Side-chain preferences of a minibinder against a DUF1987 domain

The target is a DUF1987 domain-containing protein from Bacteroidota, possibly a single domain of it: MMESLHIEATDDTPKISFNPQNGMMEISSRSLPENAGAFYDKVNNWFKVYLNHAHEKTTVKFHFDYISTSSAKQLIQLFNSLNQLAKSKKVDILWCYDQGDSDMLQTGQRLQKLSEVEFQYQEI

The starting design is a 66-residue minibinder: KITKEELEGLERELEEEEEEGLRKIRELRRIARETGDPEAYRQIKKIKKQFQDFANAFLDFVPDAQ

The predicted pose of the binder on its target:
């Protein structure tokens, strides 16, 4: 069985909670890492292995306060993996944004252009 | 339409500005903890909004998934 990925949030980096046993994936809080590549390599490498052990349904919830350009670039790689997964398994993407945060809603809408899976949007 | 090299150049410029903004946020966090100055909090919020504007501008140039 594949092990979960859990990374605690910091002032500058998000919480990661990926559970392969039930397909529930979460990335939340803020993403302003000094080295986004180094942080997101763990996330993206984990998910590439997950594609071989994927639950029949995967739900990925995003809820950012702030996200840097370098983080957004790293998420492109994650969406490439989710696009691949969606060819054979059910994938839901939930983009959450705080009430009044139209900039974060717009970020989700822009990222959706990079996804073959349509996002569900939820105001929190 | 933007070339790959142009997109990588824009990305690097924005990342450099974000690195400086992050250094400023860390200093402002220290000031806010020491003084409680609400101006420090307002400046942190302004810089974070700038990061979001940068990310959205960058994403406008990335080609669609199709």
């Amino acid at each position: 069985m594949m092990e979960s990925l859990h990374i605690e949030a910091t002032d500058d980096t998000p919480k990661i909670s990926f559970n392969p046993q039930n397909g529930m994936m979460e990335i939340s809080s803020r993403s302003l890492p000094e080295n986004a590549g180094a942080f997101y390599d763990k996330v993206n490498n984990w998910f590439k292995v997950y594609l071989n052990h994927a639950h029949e349904k995967t739900t990925v919830k995003f809820h950012f306060d702030y996200i840097s350009t370098s983080s957004a670039k790293q998420l492109i790689q994650l969406f490439n993996s989710l696009n691949q997964l969606a060819k054979s398994k059910k994938v839901d993407i939930l983009w959450c944004y705080d009430q009044g945060d139209s900039d974060m809603l717009q970020t989700g809408q822009r990222l959706q252009k990079l996804s073959e899976v349509e996002f569900q949007y939820q105001e929190i | 339409k933007i070339t790959k090299e142009e997109l990588e150049g824009l990305e690097r410029e924005l990342e450099e500005e974000e690195e400086e903004g992050l250094r400023k946020i860390r200093e402002l966090r220290r000031i806010a903890r020491e003084t409680g100055d609400p101006e420090a909090y307002r400046q942190i919020k302004k810089i974070k909004k700038q990061f979001q504007d940068f990310a959205n501008a960058f994403l406008d140039f990335v080609p669609d998934a199709q």

The site comprises a loop-rich face (target D11, D12, R30, L32, E34, D65 to S68 and D101) and helical stretches spanning target T69 to I76 and D103 to L114. The binder meets it with two helices. All structures here are modeled, so every effect on binding is a prediction rather than a measurement. Each variant is compared with its parent, the best design at that point.

1. E11->W with R26->N is predicted to weaken binding greatly. In the parent's first helix, E11 forms a salt bridge with target K73, and R26 with target D12 and E34. The variant cannot be placed reliably, perhaps because charge pairing is lost, although the two effects are not separated. The parent stays.

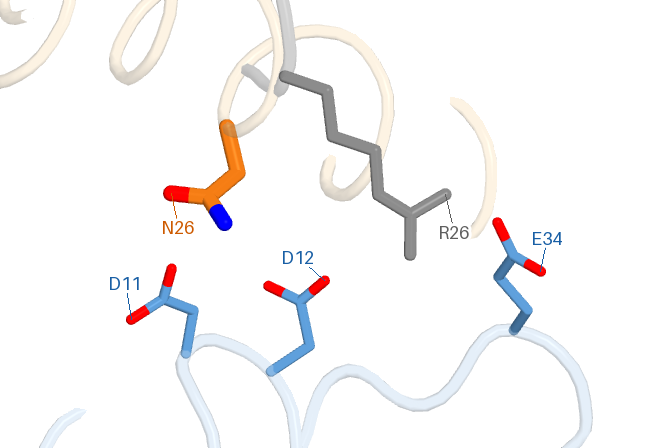
R26->N is overlaid on the parent's pose near target D11, D12 and E34, with the old side chain gray, the new one orange and target residues blue. These views use one predicted model apiece and draw its polar contacts as dashes; the description keeps to bonds found in a majority of the models.

2. K48->R with Q52->I is predicted to bind better. On the second helix, K48 lies near the like-charged target R30, whereas R48 pairs with target D65 and D101 and hydrogen-bonds to the D65 backbone. I52 gives up glutamine's hydrogen bonds to target I67 and T107 but adds target Y66 to its packing against D103 and M104. Either charge matching or nonpolar packing could account for the gain, and both mutations carry forward.

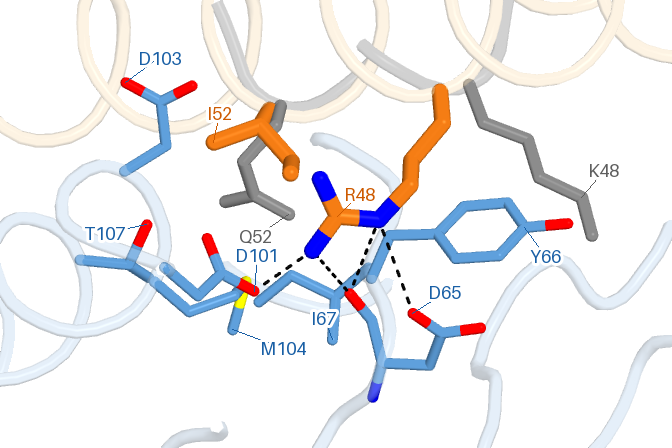
Q52->I and K48->R are shown with target D65, Y66, I67, D101, D103, M104 and T107.

3. F58->V is much less likely to bind, by the model, and is dropped. The parent's ring rests against target T69, K73 and I76. The variant has no dependable placement, which suggests that valine is too small to cover this helical surface.

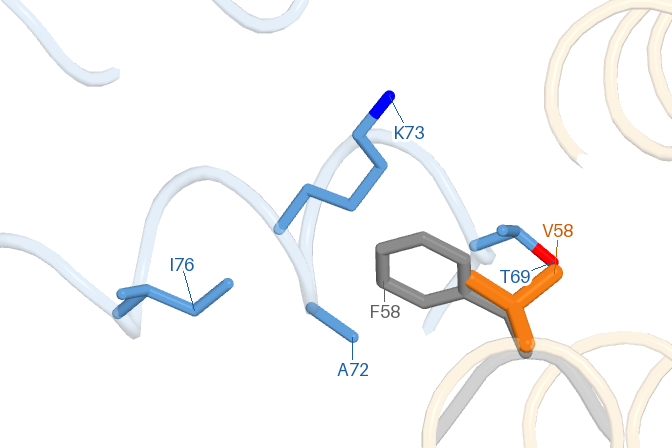
F58->V is shown beside target T69, A72, K73 and I76.

4. I25->V, I52->F, F54->L and L59->S together are predicted to be very harmful, and none is kept. In the parent, I25 and I52 meet target Y66, F54 grazes target T69, and L59 lies against target A72, R110 and L111. Crowding at binder position 52 or lost nonpolar contact at 59 is plausible, but the modeled complex is too uncertain to identify a cause.

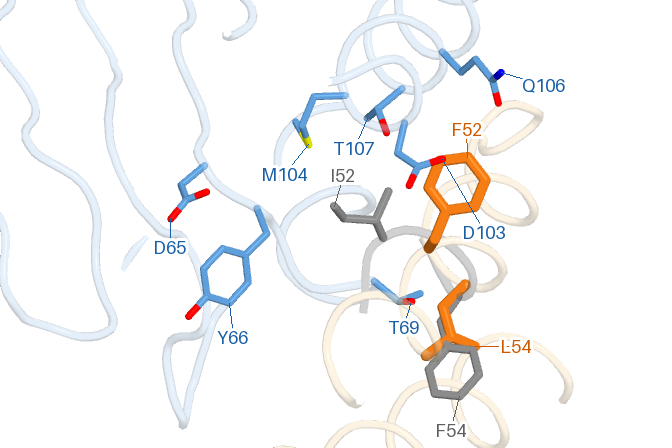
I52->F and F54->L are overlaid on the parent's pose near target Y66, T69, D103 and M104.

5. E18->D is predicted to strengthen binding and enters the parent. The shorter acid keeps its hydrogen bond to the target T69 backbone and trades the T69 side chain for both the backbone and side chain of target S70. It probably suits the start of this target helix, where backbone amides are free to donate hydrogen bonds. Binder E15 also gains a salt bridge with target K73, while binder N56 loses a backbone hydrogen bond to target R110.

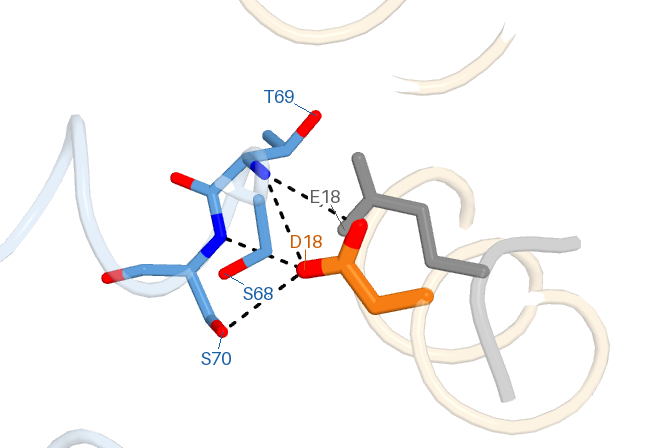
E18->D is shown with target S68, T69 and S70.

6. With F51->Y and V62->A, the variant is predicted to bind far worse, so the parent stands. Binder F51 nestles among target L32, Y66 and S68, and binder V62 touches target I76 and L114. No trustworthy arrangement emerges for the variant, possibly because the added hydroxyl is hard to accommodate, though this pair alone cannot show that.

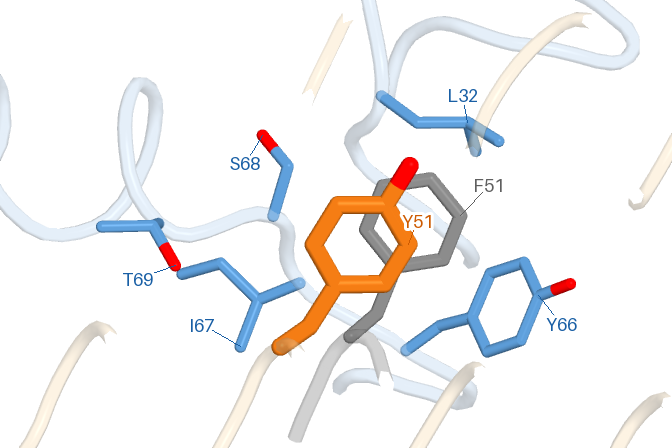
F51->Y is shown among target L32, Y66, I67, S68 and T69.

7. V62->I with A65->N is predicted to be harmless but no better, and is not adopted. I62 meets the same target residues as valine, I76 and L114. N65 retains the backbone hydrogen bond with target K113 and adds one to the target L114 backbone, which may be worth little so near the binder's end.

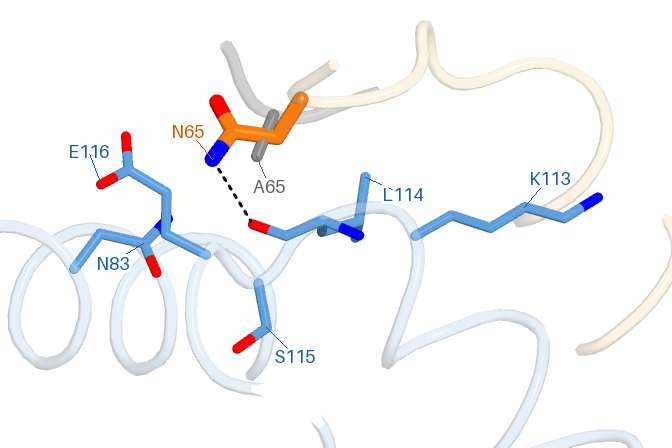
A65->N is shown near target K113, L114 and S115.

8. The combination of I44->M, L59->V, P63->I and D64->R is more likely to bind, by the model, and becomes the parent. Where P63 only brushes target L114, I63 lies against target R110, K113 and L114. V59 keeps target R110 and L111 but loses A72, and neither M44 nor R64 holds a lasting contact. The added packing at binder position 63 is a likely contributor, but it is not isolated.

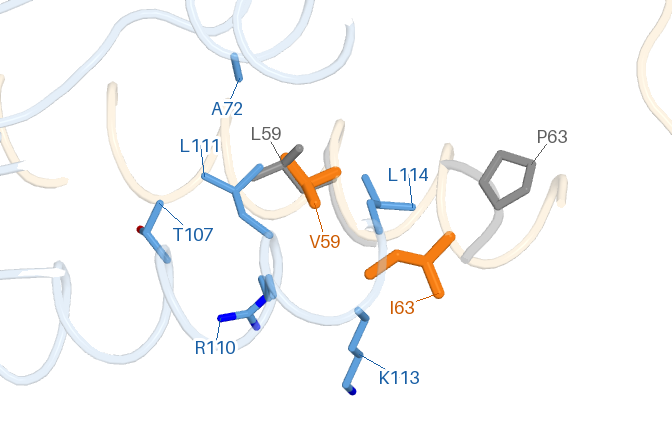
L59->V and P63->I are shown with target A72, R110, L111, K113 and L114.

9. L22->K is predicted to weaken binding sharply and is discarded. The parent's leucine lies against target D12 and E34. Lysine forms no salt bridge with these acids, instead touching target L32 and hydrogen-bonding to target S70 and the P33 backbone, while binder R48 loses its bridge to target D65. The new bonds may not repay the cost of partly burying a charge.

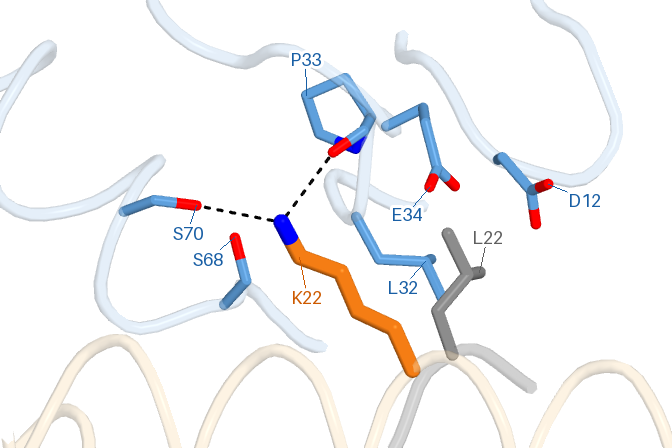
L22->K is shown with target D12, L32, P33, E34 and S70.

10. E11->L leaves predicted binding about unchanged, and the parent is retained. The salt bridge with target K73 disappears, and leucine finds no stable partner. That bridge therefore seems dispensable, which points to R26->N or the bulk of tryptophan as the problem in variant 1.

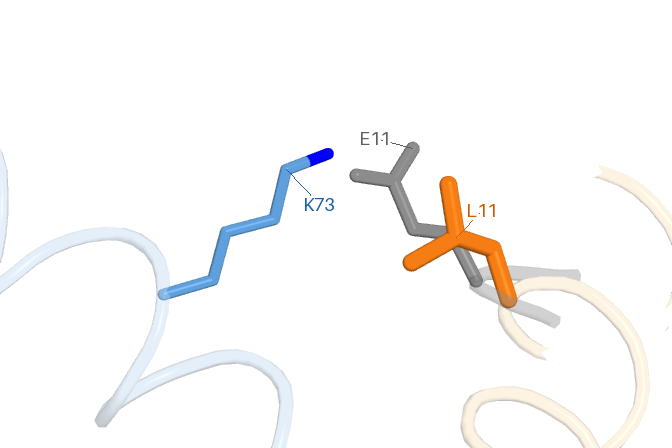
E11->L is shown beside target K73.

11. L22->F with N56->Q is predicted to bind much worse, and neither is kept. F22 spreads over target L32, P33 and E34. Q56 retains the hydrogen bond to target T107 and adds others to target R110 and the D103 backbone. These gains do not explain the result, though the larger side chains may displace other contacts, since binder D18 loses packing against target S68 and binder R48 its bridge to target D65.

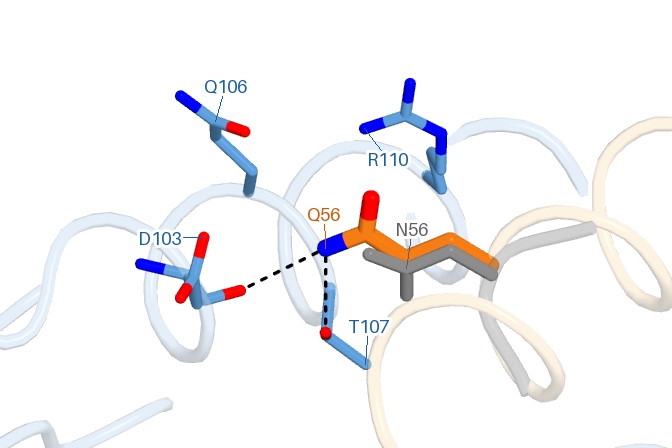
N56->Q is shown with target D103, Q106, T107 and R110.

12. R26->H, R29->N, R48->K and N56->R make the design far less likely to bind, by the model, and all are dropped. The first three remove salt bridges to target D12, E34, D65 and D101. R56 gains one with target D103, but loses the hydrogen bond to target T107 and approaches the positive target R110. Poorer charge matching overall is the probable cause.

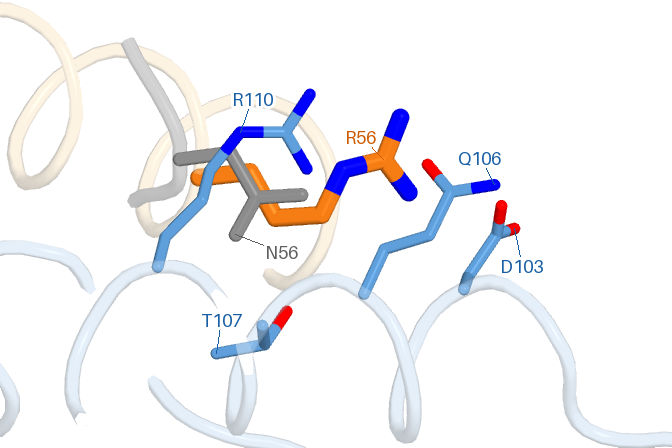
N56->R is shown beside target D103, Q106, T107 and R110.

13. E15->V with F54->N is predicted to be helpful, and both carry forward. E15 has no persistent contact in this parent, and V15 only skims target T69 and S70. F54 grazes target T69, whereas N54 hydrogen-bonds to it through the binder's backbone, and binder D18 shifts from target S70 to the T69 side chain. A small reseating around T69 may be responsible, but neither mutation can be credited alone.

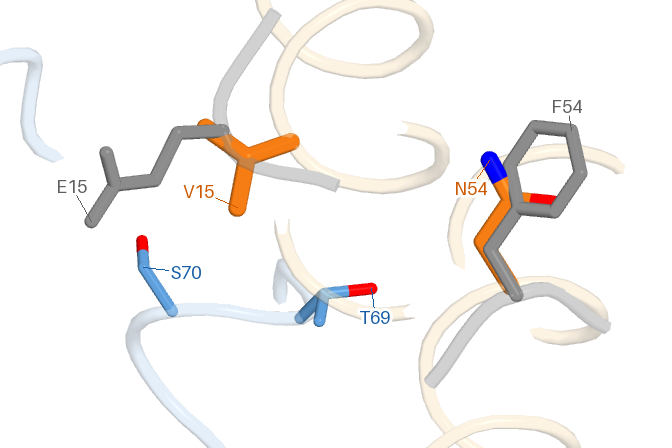
E15->V and F54->N are shown with target T69 and S70.

14. L22->I with I52->V is predicted to weaken binding, so the parent remains. I22 touches target L32, as leucine does in this parent. V52 keeps target D103 but no longer reaches Y66 or M104, and binder R48 loses its bridge to target D65. Valine may underfill the space that isoleucine occupies.

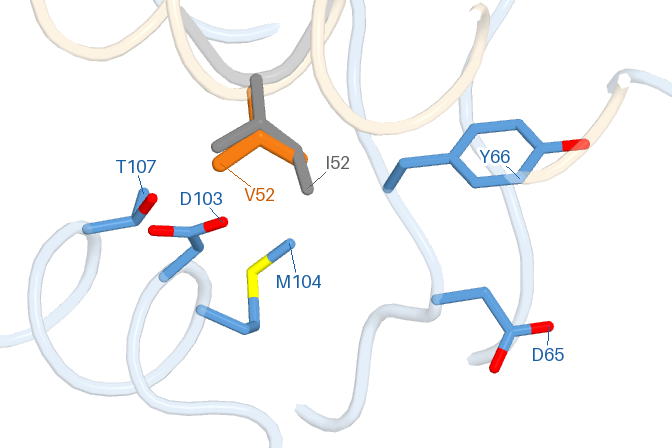
I52->V is shown with target D65, Y66, D103, M104 and T107.

15. E16->S with I25->L is about as likely to bind as the parent, by the model, and is not carried forward. Binder position 16 has no consistent contact in either form. L25 rests more fully against target Y66 than I25 does, without evident benefit.

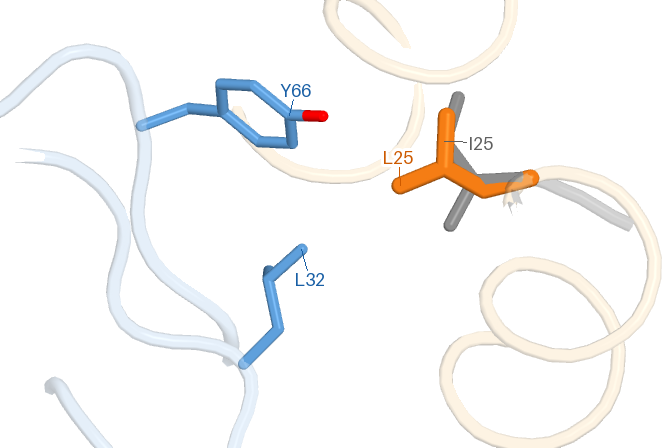
I25->L is shown near target L32 and Y66.

16. V62->A is predicted to be roughly neutral, and the parent keeps valine. Alanine gives up most of the contact with target I76 and L114, so that packing appears dispensable here. This implicates F51->Y in variant 6, although the parent has changed since then.

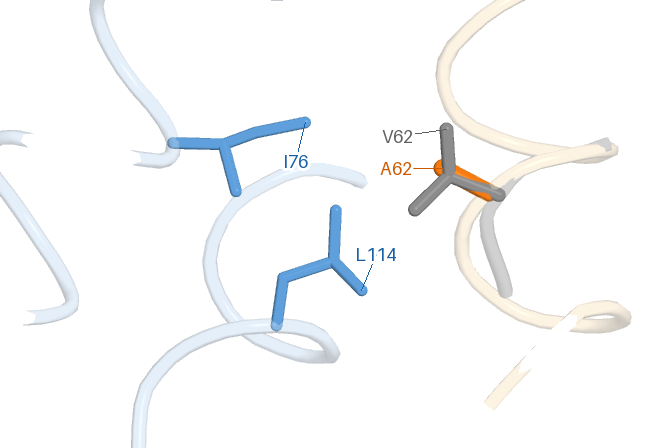
V62->A is shown with target I76 and L114.

The best design is variant 13, which is predicted to bind far better than the start. It carries E15->V, E18->D, I44->M, K48->R, Q52->I, F54->N, L59->V, P63->I and D64->R: KITKEELEGLERELVEEDEEGLRKIRELRRIARETGDPEAYRQMKKIRKQFIDNANAFVDFVIRAQ

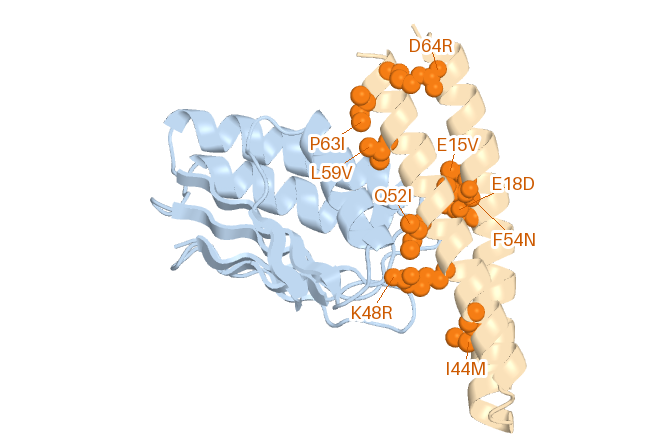
The final complex is shown with the target pale blue, the binder pale orange and side chains that differ from the start as orange spheres.

For this target, the predictions favor closely sized nonpolar side chains along the binder's second helix: F51 against target L32 and Y66, I52 against target Y66 and M104, F58 against target T69 and K73, and V59 and I63 along target R110 to L114. Among polar residues, they favor binder D18 at target T69, N56 at target T107, and arginines at binder positions 26, 29 and 48 facing the target's acidic loops. Single mutations support D18, L22 and F58, while the other preferences rest on combined changes. Binder positions 11, 16, 25, 62 and 65 tolerate at least some substitution.

The predictions disfavor valine at binder position 58 and lysine at 22. With less certainty, they also disfavor tyrosine at 51, a larger or smaller residue than isoleucine at 52, bulkier residues at 22 and 56, serine at 59, and loss of the interface arginines.